Editing an antibody Fv against a flavodoxin-like protein

The target is a flavodoxin-like domain-containing protein from Candidatus Methanofastidiosa, possibly just one domain of it. The site covered one face of a helix, a neighbouring strand and nearby loops.

Target: MKVCILYDSKFGTGKTCMEYLGSIIQDKGNDVDIYSVKEIKPDSVPDADLYIFSAPTHLANVSGKMKGFLKKIENKEGKRYSVITTCMAPDKSSATETMEKILNEKGMKRAVQSIKIRVKELKGPAEEYSKEQLKDLAKELMEELGD

Starting Fv: VH: QVQLPESGPRLVKPSETLSLTCSVSGESISRGLNHWTWIRQHPGKGLEWIGNISQTEFAYYSPSLKTRLTISIDTSKNQFYLRLNSATAADTAVYYCARYGALIIHPNRAILVISVWGQGTTVTVSS VL: DIVMTQSPLSLPVTPGEPASISCRSSQSLVDRDRRNLLDWYLQKPGQSPQLLIYLASKRFSGVPDRFSGSGSGTYFTLKISRVEAEDVGVYYCMQNLQYPYTFGQGTKVEIK

Structure prediction before any mutation:
């Protein structure tokens, strides 16, 4: 299937995570496009079977760049999505819920449960167990959409 | 600026293991959606793709070599490796490492291509 | 495996004249996005291969515009509008559609 990954990343951790996820999805025989929301306009997003959105949190909220990008997405009714956030305190973040609300209002359908990836410091790498979260997410996505 | 020097023994005895290292410099081996690739060229012959590996350690192998071939990656050393067991004279070739990586096409579309090649190293399998 | 067949295998040329190399695949190289996943490489004497053309017709960065690619499906052509001495070497087509990736036999271009 075709998968489009759209991310916002301030310090590179989110980009690194999405590149790793993209590699897993490619290894399973899928086509993957990855874009920074800073480098692509919402109306230029290519057609895909699955859209994966990833953003950092700021003060427990979704990044403003990603939030603005999602509000401008059009013509994606019935398309499937998955949400991933990076944060230092996953249990205190509402960023995934905010992104899901906007995407649902655009008529998109969540493919699997959203995930939150913990980072130990603002500029630090994701924790080592986040690779297992990304492997598990890819497996769930393939089971849900690849039948 | 990205360079992919190959290293390893130039002479391998029949039945022994052919082992090569590709040392990636100028970028992180974990960057992007790259497939780190081995390609060989027999004397006086054309190019043969033999396998690749991604940063997730998932590898694809040429069917003709699959039973003897192992490709591995060490992201902490920025290297990936070729091991070909039970070498024969038919494995004598120039071995290249290469980056099979994303090329961004305007407007913001991507295609995987082999855009960076190592210099190649000649391996001879002979008693 | 997709078999790639090049013609001719040897191509002596006179500098300043055009050259044409063909490549045929045993099955269609068109993907689901209608892209032709065919790449062309040049291996100059004593050098590693270098990418010339991707997606059948797109020139890679730094490749002179005297090189052009065309074709679709199972038949592809590389043309050099005016051959220069620096264009000598072996030209390979490669299918970029599916594992295992496969190359043509190569076309040796040399000055006669």
């Amino acid at each position: 299937m075709k998968v489009c990954i759209l991310y916002d990343s301030k310090f590179g951790t989110g980009k690194t995570c999405m590149e790793y996820l993209g590699s897993i999805i490619q290894d399973k025989g899928n086509d993957v496009d990855i874009y920074s929301v800073k480098e692509i306009k919402p109306d230029s997003v290519p057609d895909a079977d699955l859209y994966i959105f990833s953003a950092p949190t700021h003060l427990a909220n979704v990044s403003g760049k990603m939030k603005g990008f999602l509000k401008k997405i059009e013509n994606k009714e019935g398309k499937r999505y998955s949400v991933i956030t990076t944060c230092m305190a996953p249990d205190k973040s509402s960023a995934t819920e905010t992104m899901e609300k906007i995407l649902n209002e655009k008529g998109m359908k969540r493919a699997v449960q959203s995930i939150k990836i913990r980072v130990k410091e603002l500029k630090g790498p994701a924790e080592e167990y986040s690779k297992e979260q990304l492997k598990d997410l890819a497996k769930e996505l393939m089971e849900e959409l690849g039948d | 600026q990205v360079q992919l020097p190959e290293s390893g023994p130039r002479l391998v005895k029949p039945s022994e293991t052919l082992s090569l290292t590709c040392s990636v410099s100028g970028e992180s081996i974990s960057r992007g959606l790259n497939h780190w690739t081995w390609i060989r060229q027999h004397p006086g012959k054309g190019l043969e793709w033999i396998g690749n590996i991604s940063q997730t350690e998932f590898a694809y192998y040429s069917p003709s070599l699959k039973t003897r071939l192992t490709i591995s990656i060490d992201t902490s050393k920025n290297q990936f490796y070729l091991r070909l067991n039970s070498a024969t004279a038919a494995d004598t070739a120039v071995y290249y490492c290469a980056r099979y990586g994303a090329l961004i096409i305007h407007p913001n579309r991507a295609i995987l291509v082999i855009s960076v090649w190592g210099q190649g190293t000649t391996v001879t399998v002979s008693s | 495996d997709i078999v790639m067949t090049q013609s001719p295998l040897s191509l002596p040329v006179t500098p300043g004249e055009p050259a044409s190399i063909s490549c045929r695949s045993s099955q269609s190289l068109v993907d689901r996005d209608r892209r032709n996943l065919l790449d062309w490489y040049l291996q100059k004497p004593g050098q590693s291969p270098q990418l010339l053309i991707y997606l059948a017709s797109k020139r890679f960065s730094g490749v002179p515009d005297r090189f052009s690619g065309s074709g679709s499906g199972t038949y592809f052509t590389l043309k050099i509008s005016r051959v220069e001495a620096e264009d000598v070497g072996v030209y390979y087509c490669m299918q970029n559609l599916q594992y295992p990736y496969t190359f043509g036999q190569g076309t040796k271009v040399e000055i006669k």

Numbering is sequential along each chain. All structures and binding outcomes were computed rather than measured, and reflect how a prediction model judged the interface.

Initially, heavy-chain CDR-H1 and CDR-H2 lay along the target helix from Glu19 to Asp27, CDR-H3 reached target Tyr35, and the light chain contacted target Lys2. This design was the first lead.

1. Heavy-chain G32P+L33P+Y60W came with light-chain D33S. Heavy-chain Gly32 had hydrogen-bonded through its backbone to target Glu19, Leu33 had nestled among target Glu19, Gly22, Gln26, Val32 and Ile34, and Tyr60 had grazed target Asp27. Light-chain Asp33 had salt-bridged target Lys2. Binding was predicted to be far poorer, with no reliable pose. Consecutive prolines may have distorted CDR-H1, though the lost charge could also have mattered.

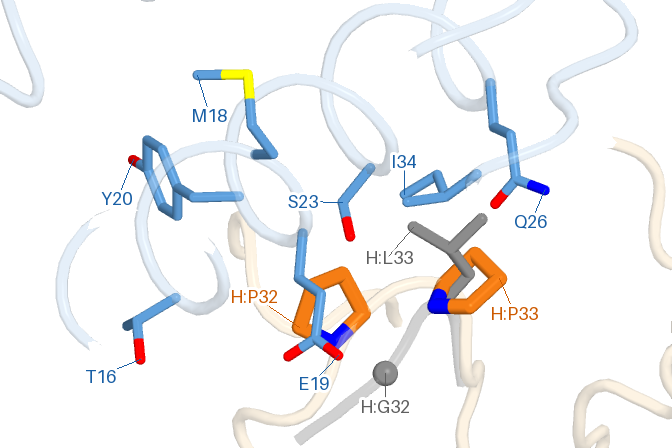
Heavy-chain G32P+L33P overlaid on the earlier pose near target Glu19 and Ile34, with old side chains gray, new ones orange and target residues blue. These views use one predicted model apiece and draw its polar contacts as dashes; only those that persist from model to model count as bonds in the text.

2. Heavy-chain T56I replaced a CDR-H2 threonine that rested against target Tyr20, Ser23 and Ile24 and hydrogen-bonded to Asp27. Modelled binding deteriorated sharply, and the Fv could not be placed confidently. Isoleucine is also beta-branched but is larger and lacks the hydroxyl, so this spot probably needed a small hydrogen-bond donor.

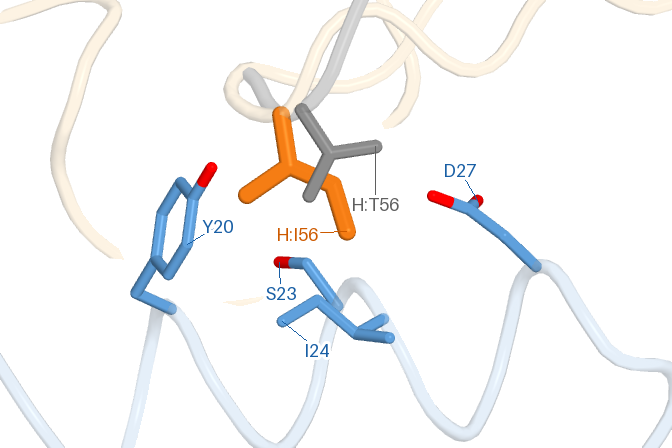
Heavy-chain T56I overlaid on the earlier pose beside target Tyr20, Ser23, Ile24 and Asp27.

3. Heavy-chain S54P+T56Y+Y60G+L112P changed Ser54 and Thr56, both hydrogen-bonded to target Asp27, plus Tyr60 and Leu112, which brushed target Asp27 and Gln26 respectively. The predicted verdict was a badly impaired binder. No dependable pose emerged. Losing both short donors was a plausible cause, as were the prolines.

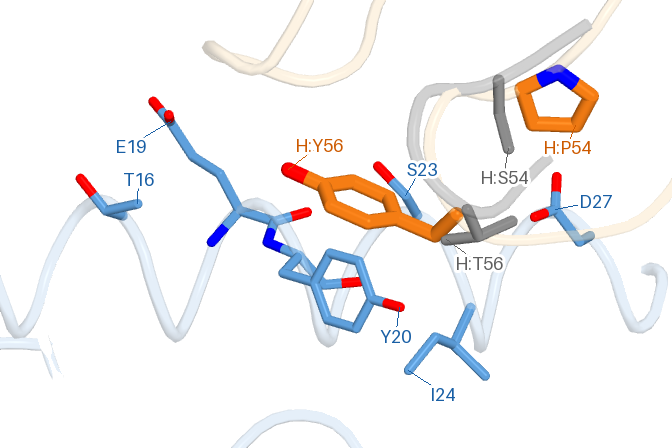
Heavy-chain S54P+T56Y overlaid on the earlier pose near target Tyr20, Ser23 and Asp27.

4. Heavy-chain G32D+S54A+Y60H+L112R altered the residues bonded to target Glu19 (Gly32) and Asp27 (Ser54), along with the peripheral Tyr60 and Leu112. Against the current lead, this mutant was predicted to be a much poorer binder, and its placement was uncertain. Aspartate may have repelled target Glu19, while alanine had no hydroxyl to offer Asp27.

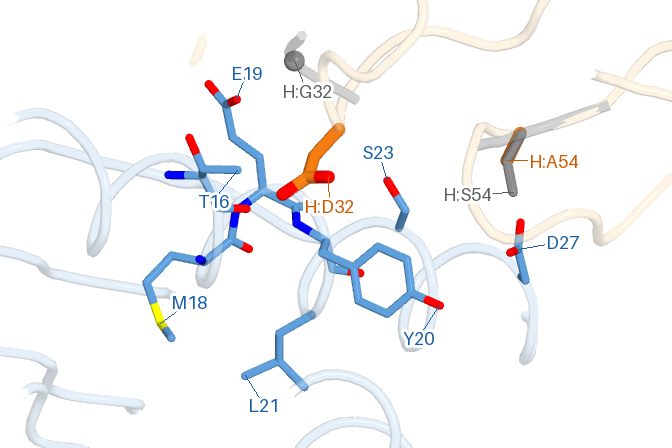
Heavy-chain G32D+S54A overlaid on the earlier pose near target Glu19 and Asp27.

5. Heavy-chain R31L+L33I+S54D changed Arg31, at the fringe of target Glu19, Leu33, seated between the target's helix and strand, and Ser54, bonded to target Asp27. The mutant was expected to bind far less tightly and had no trustworthy pose. A carboxylate facing Asp27 was the obvious suspect, although isoleucine's different branching could have spoiled the packing.

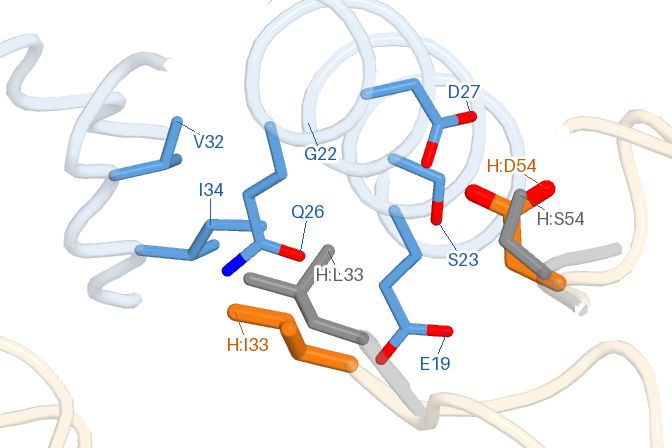
Heavy-chain L33I+S54D overlaid on the earlier pose near target Asp27, Val32 and Ile34.

6. Heavy-chain T56F+F58Y+Y60F changed three residues around target Asp27: Thr56 had hydrogen-bonded to it, Phe58 had leaned on it and Tyr60 had skimmed it. Binding was predicted to be much poorer, with no settled pose. The isoleucine result suggested that a bulky, nonpolar residue at heavy-chain 56 could have been enough.

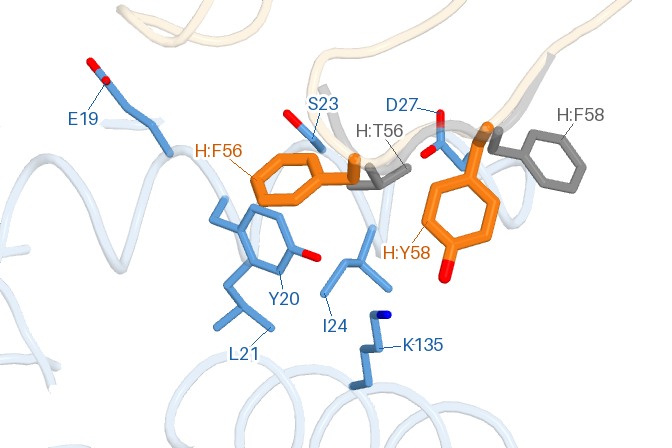
Heavy-chain T56F+F58Y overlaid on the earlier pose near target Tyr20, Ile24 and Asp27.

7. Heavy-chain S30Q+L33S+T56F+R109S combined changes at the closely packed Leu33 and Thr56 with two at the rim, where Ser30 had grazed target Glu19 and Arg109 had grazed target Tyr35 and Pro46. Computed binding deteriorated greatly, leaving no credible pose. Besides the phenylalanine problem, serine probably left Leu33's hydrophobic niche underfilled.

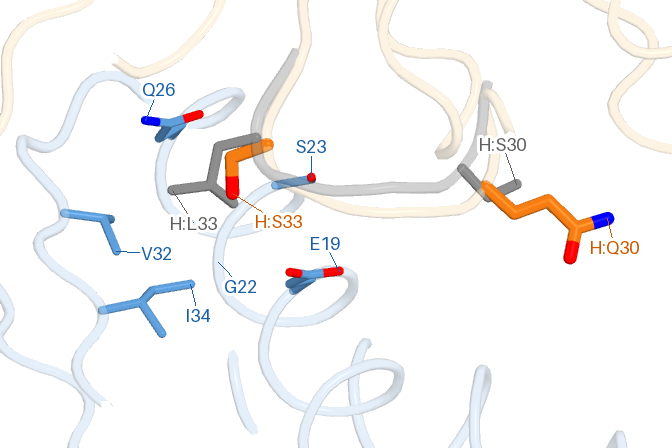
Heavy-chain S30Q+L33S overlaid on the earlier pose near target Glu19, Val32 and Ile34.

8. Heavy-chain T56S+Y60F+N108I changed Thr56 and Tyr60 near target Asp27, plus Asn108, which lay against target Tyr35 and Ile40 and made a backbone hydrogen bond to Tyr35. The prediction was an impaired binder, though less severely than in the preceding mutants. Its pose was still unreliable. Serine's retained hydroxyl may have softened the loss, but the three edits could not be separated.

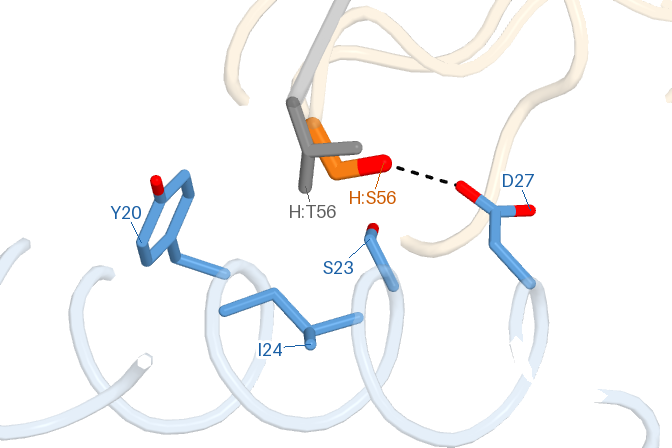
Heavy-chain T56S with target Tyr20, Ser23, Ile24 and Asp27.

9. Heavy-chain I104R replaced a CDR-H3 isoleucine that had no consistent target contact. The mutant was predicted to be a better binder and became the current lead. Arg104 salt-bridged target Glu39, lay against Tyr35 and hydrogen-bonded to the Ile34 backbone. Its reach and charge apparently put an idle position to work, outweighing the loss of heavy-chain Asn108's bond to target Tyr35.

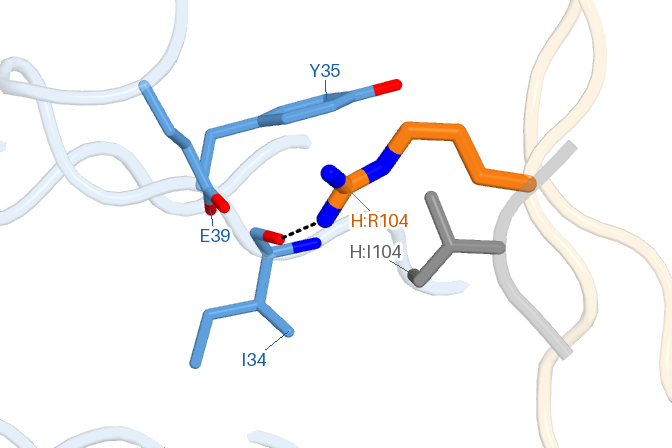
Heavy-chain I104R with target Ile34, Tyr35 and Glu39.

10. Heavy-chain R31Y+G32E+F58P changed Arg31, now near the like-charged target Lys15, Gly32, bonded to target Glu19, and Phe58, resting on target Asp27. Much weaker binding was expected, and no convincing pose was found. Any relief of repulsion was perhaps swamped by an acid beside Glu19 or a proline in CDR-H2.

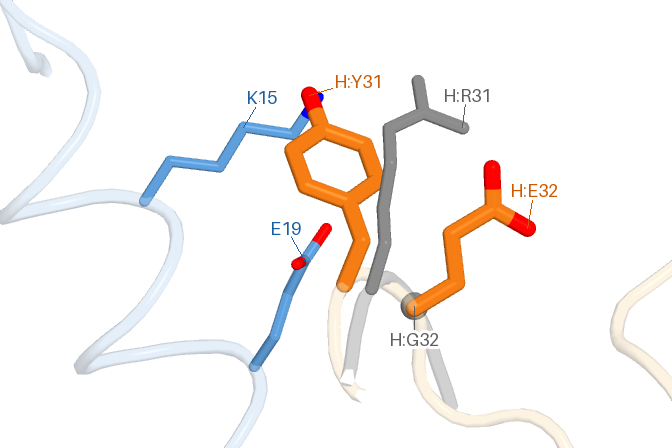
Heavy-chain R31Y+G32E overlaid on the earlier pose near target Lys15 and Glu19.

11. Heavy-chain F58Y added a hydroxyl to the ring lying against target Asp27. Binding was predicted to be comparable, so the current lead stayed. Tyrosine packed on the same residue without a new hydrogen bond, suggesting that the ring did the work and that this edit was not the main problem in mutant 6.

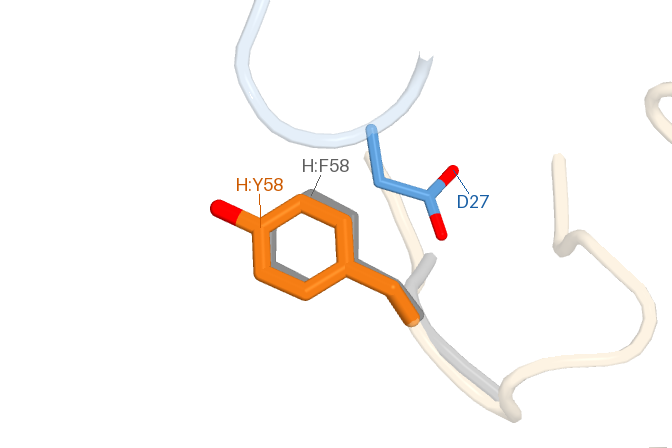
Heavy-chain F58Y with target Asp27.

12. Heavy-chain Y60R+A110S+L112Q came next. In the current lead, Tyr60 hydrogen-bonded to the target Asp27 backbone, Ala110's backbone bonded to target Asp33, and Leu112 brushed target Gln26. Modelled binding improved, and all three edits were carried forward. Arg60 kept the backbone bond and added a salt bridge to Asp27, Gln112 hydrogen-bonded to Gln26, and Ser110 only grazed target Asp33 and Tyr35. Heavy-chain His35 switched its hydrogen bond from target Gln26 to Asp27, heavy-chain Asn108 gained bonds to target Tyr35 and Ser44, and heavy-chain Arg109 left target Lys2. Better polar pairing probably helped, but no edit was isolated.

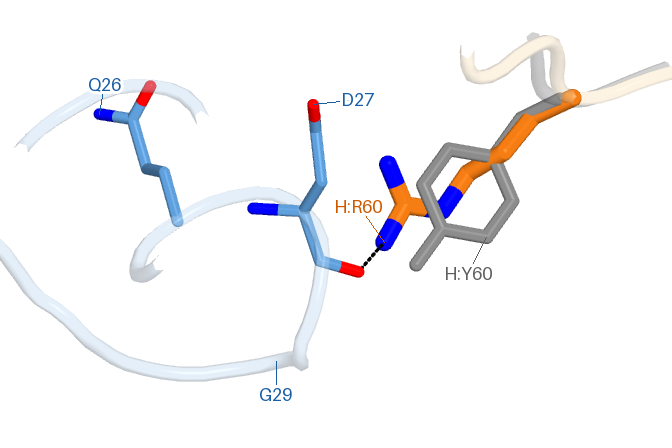
Heavy-chain Y60R with target Gln26, Asp27 and Gly29.

13. Heavy-chain S54R replaced the serine hydrogen-bonded to target Asp27. The predicted verdict was an impaired binder. Arg54 did salt-bridge Asp27 and hydrogen-bond to target Ser23 and Gln26, but heavy-chain His35 lost its Asp27 bond and heavy-chain Leu33 lost contact with target Val32. The long side chain seemingly displaced useful neighbours, so extra contacts did not pay off.

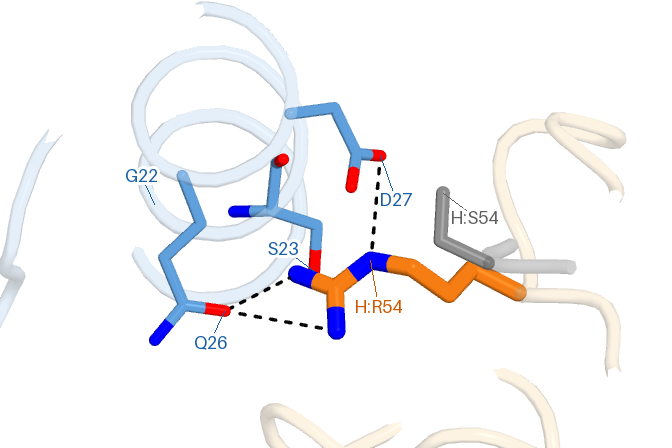
Heavy-chain S54R with target Gly22, Ser23, Gln26 and Asp27.

14. Heavy-chain H35R+F58Y came with light-chain R34G+Y101F. Heavy-chain His35 had touched target Gln26 and hydrogen-bonded to Asp27, Phe58 had rested on Asp27, and neither light-chain residue had a steady target contact. Against the current lead, the mutant was predicted to be a better binder, and all four edits were kept. Arg35 salt-bridged target Asp27 and Tyr58 preserved the packing, while heavy-chain Gln55 stopped packing on target Ser23. The new bridge was the likeliest contributor, since F58Y alone had been neutral. The light-chain positions still made no steady contact, but indirect effects remained possible.

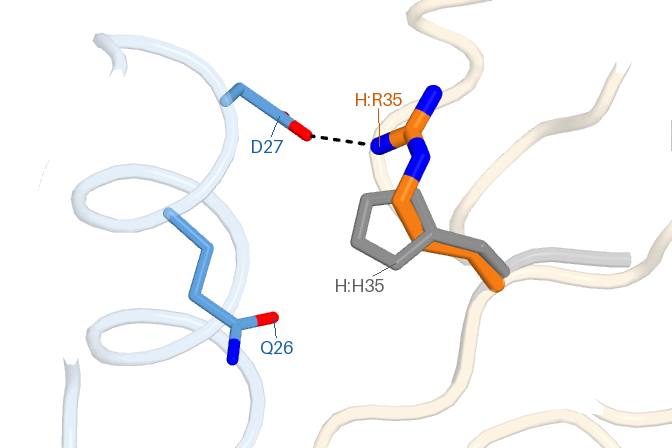
Heavy-chain H35R with target Gln26 and Asp27.

Mutant 14 was the best design overall, with a confidently modelled interface and far better predicted binding than the start. It carried heavy-chain H35R+F58Y+Y60R+I104R+A110S+L112Q and light-chain R34G+Y101F.

Final Fv: VH: QVQLPESGPRLVKPSETLSLTCSVSGESISRGLNRWTWIRQHPGKGLEWIGNISQTEYARYSPSLKTRLTISIDTSKNQFYLRLNSATAADTAVYYCARYGALRIHPNRSIQVISVWGQGTTVTVSS VL: DIVMTQSPLSLPVTPGEPASISCRSSQSLVDRDGRNLLDWYLQKPGQSPQLLIYLASKRFSGVPDRFSGSGSGTYFTLKISRVEAEDVGVYYCMQNLQYPFTFGQGTKVEIK

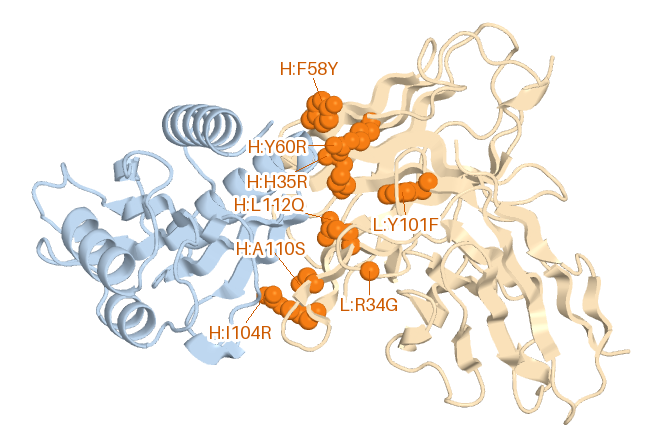
The final complex, with the target pale blue, the binder pale orange and side chains differing from the start as orange spheres.

The predictions favored surrounding target Asp27 with small donors at heavy-chain Ser54 and Thr56, an aromatic ring at 58, and arginines at 35 and 60, although Arg60 retained only its bond to the target backbone in the final model. On the strand side, they favored heavy-chain Arg104 reaching target Tyr35 and Glu39, the clearest single-edit gain.

They also supported keeping heavy-chain Gly32 beside target Glu19, heavy-chain Leu33 against target Val32 and Ile34, heavy-chain Asn108 by target Tyr35, and light-chain Asp33 opposite target Lys2, though these were only changed in combinations. The main thing to avoid was bulk at heavy-chain 54 or 56, even with a complementary charge. On less direct evidence, the predictions also disfavored prolines in the contact loops and acids facing target Glu19 or Asp27.